# Substitutions in a nanobody against a Clostridium YARHG domain-containing protein

The target was a YARHG domain-containing protein from an unclassified Clostridium.

Target sequence: MAENTNTQDDYYIFPDSDSRYYTEDELRMCADEELRLGRNEIYARHGYIFGSADLNSYFQSMNWYHGYLTADQFDDSVLNEYERANLDMIKREEEWRK

Starting nanobody, numbered sequentially: QVQLQESGGGLVQAGGSLRLSCATSTHTVIINTMAWFRQAPGKEREFVAVLRWTEDTEDYANSVKNRFTISRDNAKNTVYLQMNSLKPEDTAVYYCAARFLIRDSGSHGFRVNWGQGTQVTVSS

Modelled complex:
């Protein structure tokens, strides 16, 4: 019972970004900010610390987020094939909308 | 879980109009986006229109812009696609899709569910 009041703080935009491939169709439905935050969420789940004040504030509000790697410390090798493909798909959708 | 039911498809002459409806069954989830997609025989499914609740915005594929209008009826949890100036190229099965929030203990996030589709046939 104690954890139900914290489920909003455990919110993921893309909860399975490390275990399945996203499709263009489903990303087309996302709002611009969801794509931006969801893309950065993939890094945040691996402890990335953001320099941007708004990204830092957003992820600090999430119970699952624990930043411990600065940009200099972060190694992209922690990302799996799903995460790499999903980053590419999200970036393509963001570019398409420009 | 969210269940989606499309209706309003049928046979229409080129230049005619149809209105599709997508009704959602009531449940405990929050829908934040609804969209229409279509698939013609032998082609990949393609985006048609989207209505996003949070931004109160809508968007359309270039091929249907100025001919199709997506709208909703807040009282009925129903989304519509008004299709005007129909062309034979609009012949397809039309699917509605809903993006909604799932809340589980431990993890939650957005998911997309699809309807069964409704056939639209535009004859010349």
């Amino acid at each position: 019972m104690a954890e139900n009041t914290n489920t909003q703080d455990d919110y993921y935009i893309f909860p399975d970004s490390d275990s399945r491939y996203y499709t263009e169709d489903e990303l087309r439905m996302c709002a611009d900010e969801e794509l931006r935050l969801g893309r950065n969420e993939i890094y945040a789940r691996h402890g990335y610390i953001f320099g941007s004040a708004d990204l830092n504030s957003y992820f600090q509000s999430m119970n699952w987020y624990h930043g411990y790697l600065t940009a200099d410390q972060f190694d992209d090798s922690v990302l799996n094939e799903y995460e790499r493909a999903n980053l590419d798909m999200i970036k393509r959708e963001e570019e398409w909308r420009k | 879980q969210v269940q989606l039911q499309e209706s309003g498809g049928g046979l229409v002459q080129a230049g005619g109009s149809l209105r599709l409806s997508c009704a959602t069954s009531t449940h405990t989830v929050i829908i934040n986006t609804m969209a229409w997609f279509r698939q013609a025989p032998g082609k990949e499914r393609e985006f048609v229109a989207v209505l996003r609740w949070t931004e109160d915005t809508e968007d359309y594929a270039n091929s249907v812009k100025n001919r199709f209008t997506i709208s909703r009826d807040n009282a009925k949890n129903t989304v519509y696609l008004q299709m005007n100036s129909l062309k034979p190229e609009d012949t397809a099965v039309y699917y509605c899709a809903a993006r909604f929030l799932i809340r589980d203990s431990g993890s939650h996030g957005f998911r997309v569910n699809w309807g069964q589709g409704t056939q639209v046939t535009v004859s010349s």

All structures and binding effects described here came from computational prediction, not laboratory measurement.

## 1. T57S

The binder was modified through T57S, and its predicted affinity held steady. Neither threonine nor serine at this CDR2 position made lasting contact with the target, so the missing methyl group probably mattered little. The starting design remained the reference, meaning the best design so far.

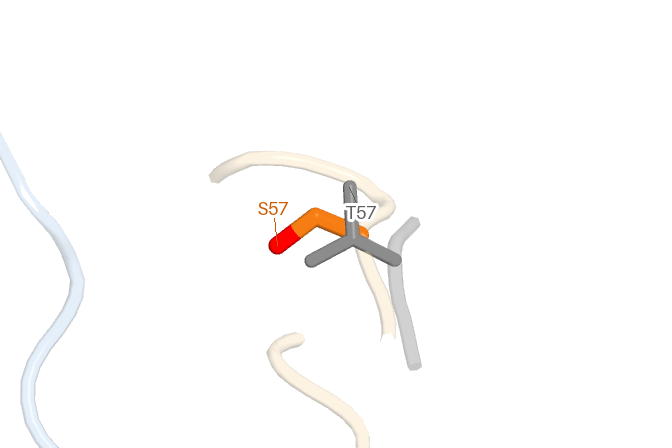
T57S, with the old side chain gray and the new one orange; target residues, blue in close-ups, are too distant to appear here. Dashes in these pictures mark polar contacts in a single prediction; a bond that most other predictions lack is treated as absent in the text.

## 2. F110G

When F110G was applied, predicted binding stayed about the same. In CDR3, F110 had rested against target Y11, which glycine only grazed. The pose shifted, and binder W114 left target D25 while binder F47 reached target W96. Such trades may have offset the lost ring. The reference stayed.

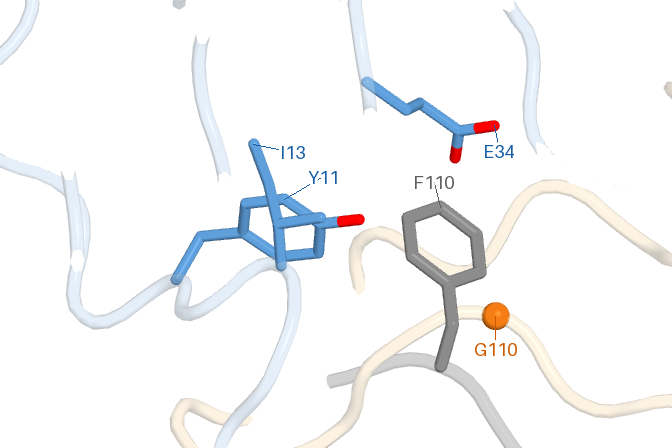
F110G beside target Y11, I13 and E34.

## 3. R99W+F110S

Predicted engagement of the target by the R99W+F110S mutant waned, and it was dropped. R99, in CDR3, had lain against target M29 and formed a salt bridge with E34. Tryptophan touched target F14, M29 and C30 and hydrogen-bonded to E34, but offered no charge. Serine at 110 gave up the packing against target Y11. Either loss could have contributed.

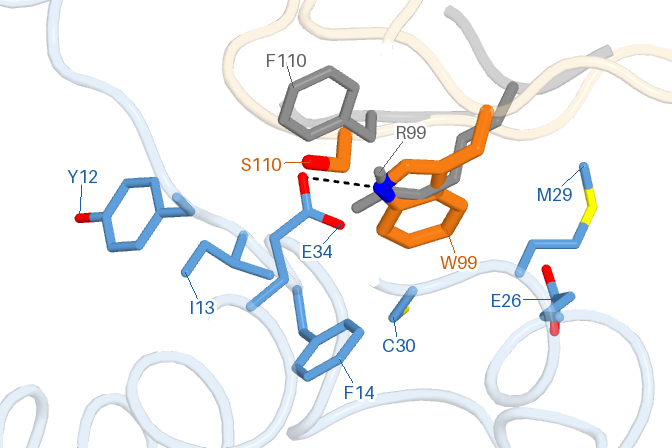
R99W+F110S among target residues including Y12, F14, M29, C30 and E34.

## 4. A97L+L101F

A97L+L101F yielded a binder predicted to grip far less firmly than the reference. These CDR3 residues had contacted target M29 and Y11, respectively, but the mutant could not be placed reliably. Leucine may have crowded M29, although its effect was not separated from that of L101F. Neither was kept.

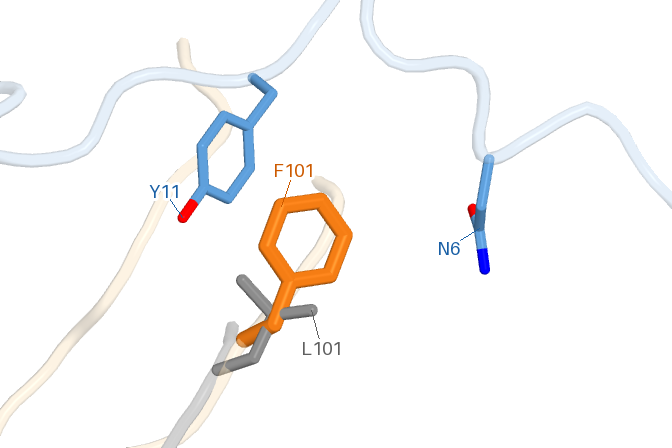
L101F near target N6 and Y11.

## 5. R99I

With R99I as the only modification, predicted affinity fell sharply, and the reference stood. No dependable pose emerged. Isoleucine is hydrophobic and can form neither arginine's salt bridge with target E34 nor the hydrogen bond that tryptophan made, which suggested that this position needed a polar link.

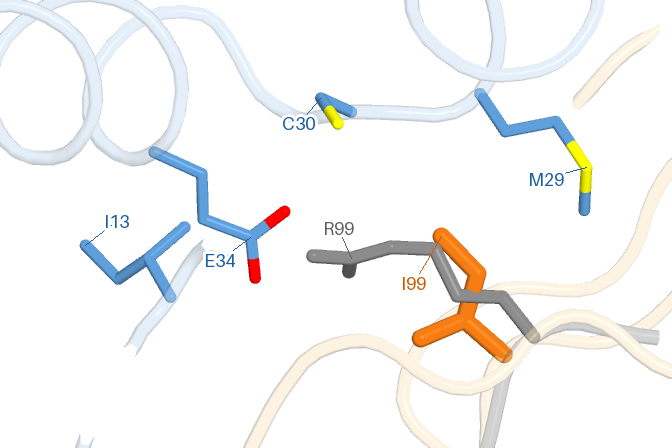
R99I with target I13, M29, C30 and E34.

## 6. R103N

Applying R103N left the expected binding essentially unchanged, and it was not adopted. This CDR3 arginine had only brushed target T7 and Q8, and asparagine found no stable partner. The positive charge apparently contributed little in this design.

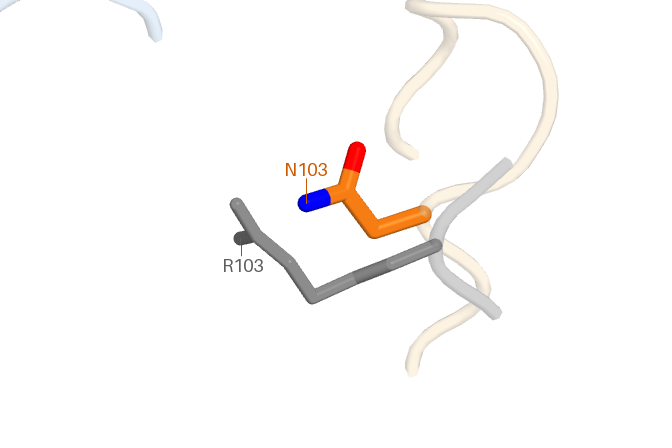
R103N, with the old binder overlaid on the new pose and no target residue near enough to draw.

## 7. R52G

Modelled engagement by the R52G mutant dropped steeply, so arginine stayed. From CDR2, R52 had hydrogen-bonded to the backbone of target R28, M29 and C30 and leaned against C30 and A31. Glycine lost all of this, and binder E55 also lost touch with target A31. Arginine can donate hydrogen bonds to several backbone carbonyls at once, a benefit that seemingly outweighed the nearby positive charge of target R97.

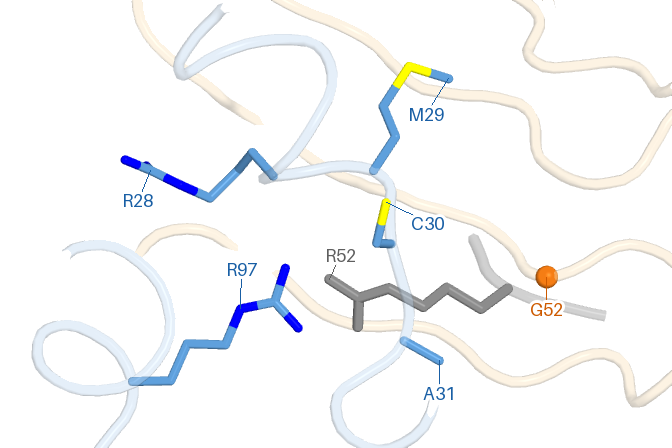
R52G facing target R28, M29, C30, A31 and R97.

## 8. A35F+R103H

A35F+R103H gave a binder with a much weaker predicted grip, and it was discarded. A35, in CDR1, had sat against target M29, whereas binder R103 had been peripheral. The mutant had no trustworthy pose. Since R103N had been tolerated, crowding by phenylalanine seemed the likelier cause, though A35F was never tried alone.

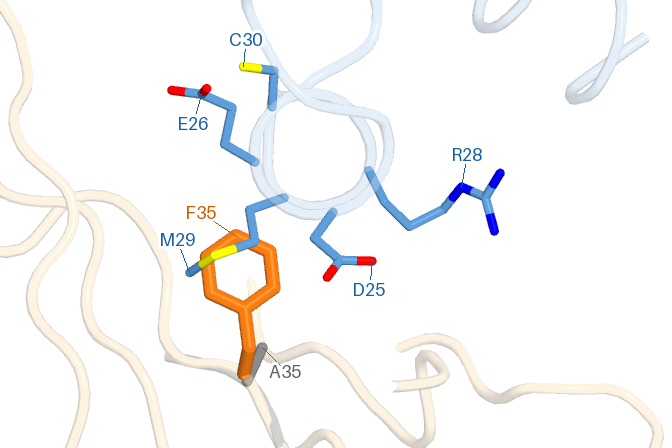
A35F overlaid on the earlier design's pose, with target D25, E26, R28, M29 and C30.

## 9. R99Y+H108K

After modification by R99Y+H108K, computed affinity held roughly level, leaving the reference in place. Tyrosine lay against target M29, C30 and E34 and hydrogen-bonded to E34, so a charge at 99 appeared dispensable in this combination. H108, in CDR3, had contacted target Q8 and Y11 and shared a backbone hydrogen bond with Y12, while lysine merely skimmed target P15. The pose moved, and new contacts, including binder F47 against target W96, may have compensated.

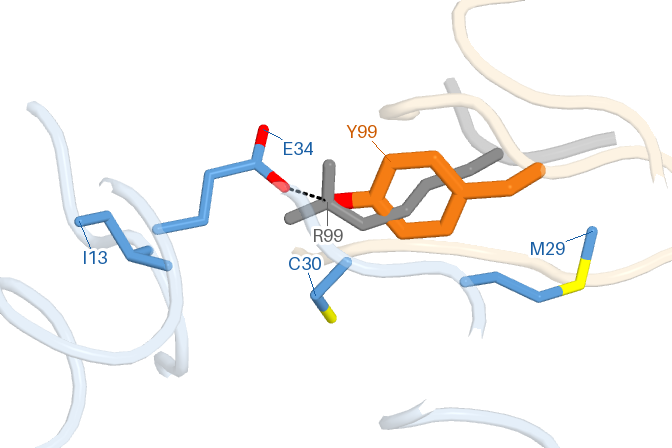
R99Y alongside target I13, M29, C30 and E34.

## 10. R103N+G109A

When R103N+G109A was applied, binding was predicted to persist much as before. Asparagine again lost the faint contact with target T7 and Q8. In CDR3, G109 had hovered by target Y11, Y12 and P15, and alanine settled against P15. That added contact brought no clear benefit, and the pair was not kept.

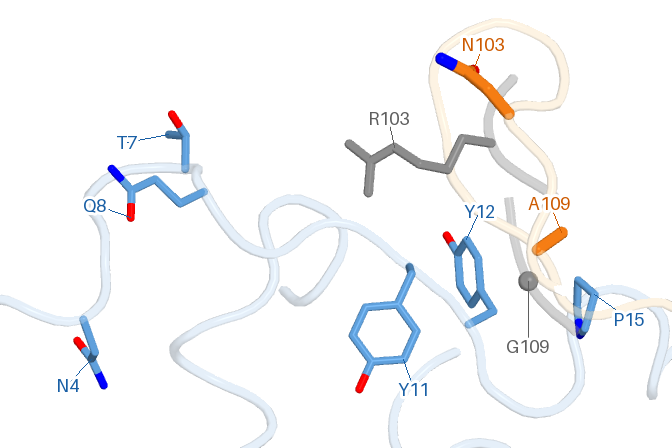
R103N+G109A with target residues including T7, Q8, Y11, Y12 and P15.

## 11. G106A+G109I

Engagement by the G106A+G109I mutant was computed to be about the same, and the reference held. CDR3 position 106 scarcely reached target D10 with either residue. Isoleucine at 109, despite its larger hydrophobic surface, made no persistent contact. Elsewhere there were gains and losses, much as with F110G.

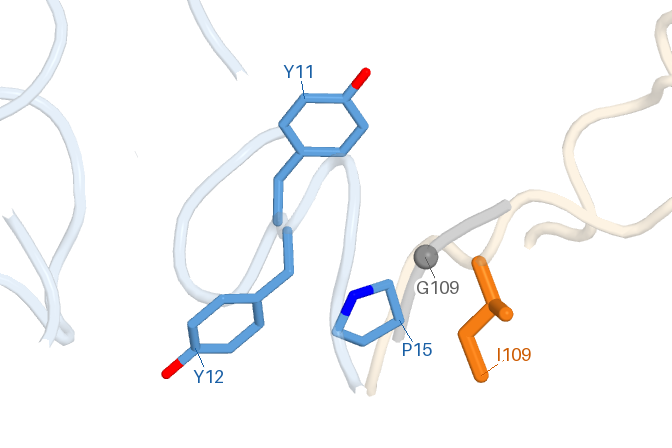
G109I near target Y11, Y12 and P15.

## 12. T33A

T33A yielded a binder predicted to grip more firmly, and it became the reference. This CDR1 threonine had pressed against target M29, which alanine hardly reached, while binder R99 gained contact with target C30. Trimming a branched side chain may have let its neighbours seat better around the methionine.

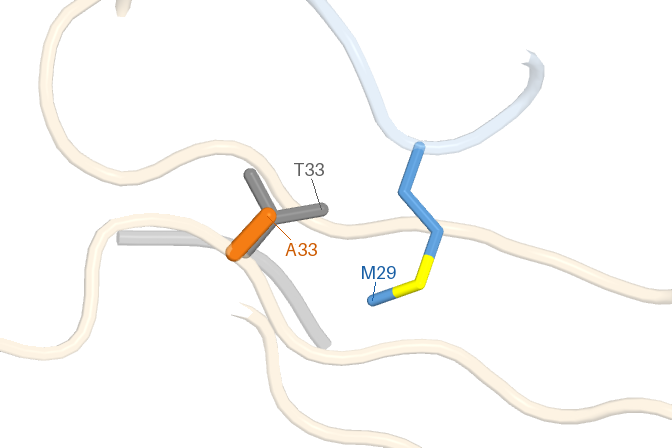
T33A next to target M29.

## 13. S107T

The new reference was modified through S107T, and predicted affinity stayed level. In CDR3, serine had lightly touched target P15, whereas threonine rested on Y12. Binder R103 gained a salt bridge with target D9, and binder G106 a backbone hydrogen bond with target D10. These additions did not explain the flat result, and S107T was left out.

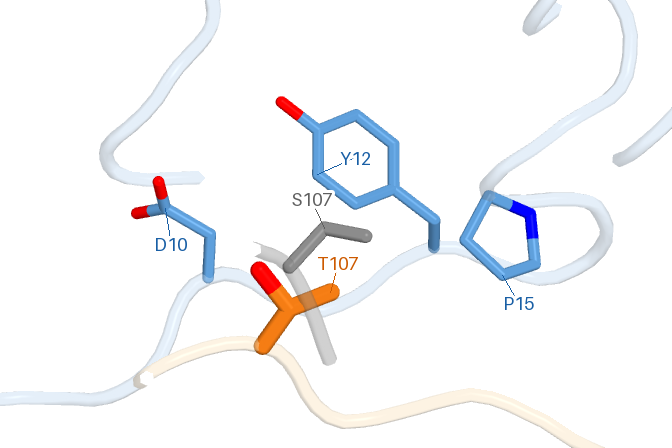
S107T with target D10, Y12 and P15.

## 14. A35S

When A35S was applied, predicted binding weakened, so alanine was retained. Serine still met target M29, but binder framework residue F37 no longer did. A hydroxyl is costly to bury in hydrophobic surroundings. Together with the A35F mutant, this suggested a need for a side chain both small and nonpolar.

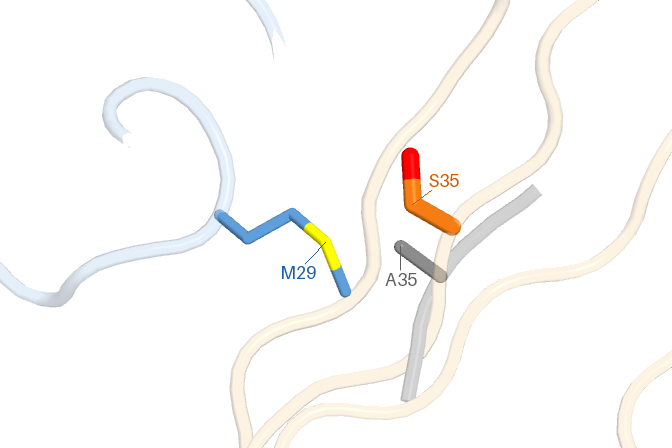
A35S beside target M29.

## 15. H108W+G109V

Predicted engagement by the H108W+G109V mutant intensified, and both substitutions joined T33A in the reference. Histidine had contacted target D10 and Y11, with a backbone hydrogen bond to Y12. Tryptophan kept that bond, added another to the D10 backbone, lay against D9 and Y11, and hydrogen-bonded to D9. Valine turned glycine's glancing contacts with target Y12 and P15 into real packing.

Binder R103 also formed a salt bridge with target D9, though binder F110 left target Y11. A broad ring beside valine, which favors extended backbones, plausibly helped CDR3 pair with the target's D10–Y12 strand. Neither substitution could be credited alone.

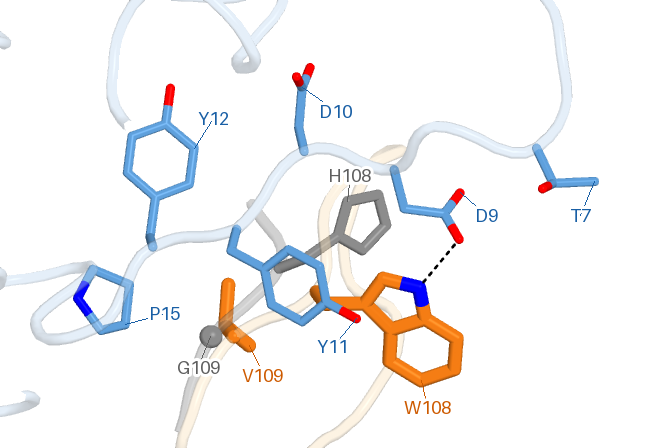
H108W+G109V with target T7, D9, D10, Y11, Y12 and P15.

## 16. T54S+D104E

T54S+D104E produced a binder expected to hold the target more firmly than the reference, and both were carried forward. Neither position 54 in CDR2 nor 104 in CDR3 had a lasting target contact before or after. The contacts therefore left the gain from these conservative substitutions unexplained.

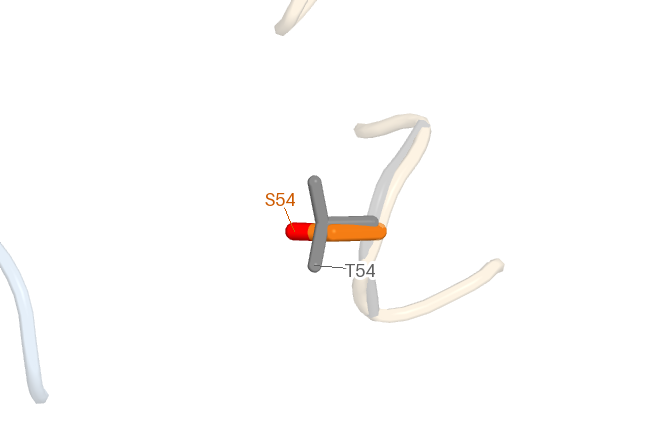
T54S, with no target residue close enough to show.

## The final design and what the predictions favored

The best design carried T33A+T54S+D104E+H108W+G109V. It was predicted to bind far better than the starting nanobody, with a confidently modelled interface.

Final sequence: QVQLQESGGGLVQAGGSLRLSCATSTHTVIINAMAWFRQAPGKEREFVAVLRWSEDTEDYANSVKNRFTISRDNAKNTVYLQMNSLKPEDTAVYYCAARFLIRESGSWVFRVNWGQGTQVTVSS

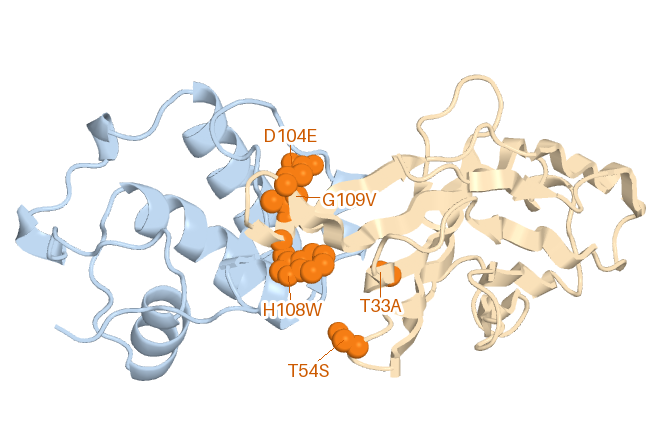
The whole final complex, with the target pale blue, the binder pale orange and the side chains that differ from the start as orange spheres.

The predictions favored a close fit around target M29, supplied by binder A35, F37, A97, R99 and V112, with alanine preferred to threonine at 33. Polar anchors flanked it: binder R52 bonded to the target's R28–C30 backbone, and binder N32 and R99 reached target E34. Position 99 seemed to need a side chain that could both pack and hydrogen-bond. Framework residues also took part, with binder R45 and W114 meeting target D25 and binder F47 meeting target R28, though none was varied.

Along target D10–P15, the predictions favored backbone pairing with CDR3, with aromatic W108 and compact, hydrophobic V109 together. In the final model, binder F110 also bonded to the backbone of target Y12, and binder R111 formed a salt bridge with target D16.

The predictions argued against removing the R52 side chain, putting a purely hydrophobic residue at 99 or adding a hydroxyl at 35. Bulk at binder 35 or 97 also looked worth avoiding, although that evidence came only from paired substitutions.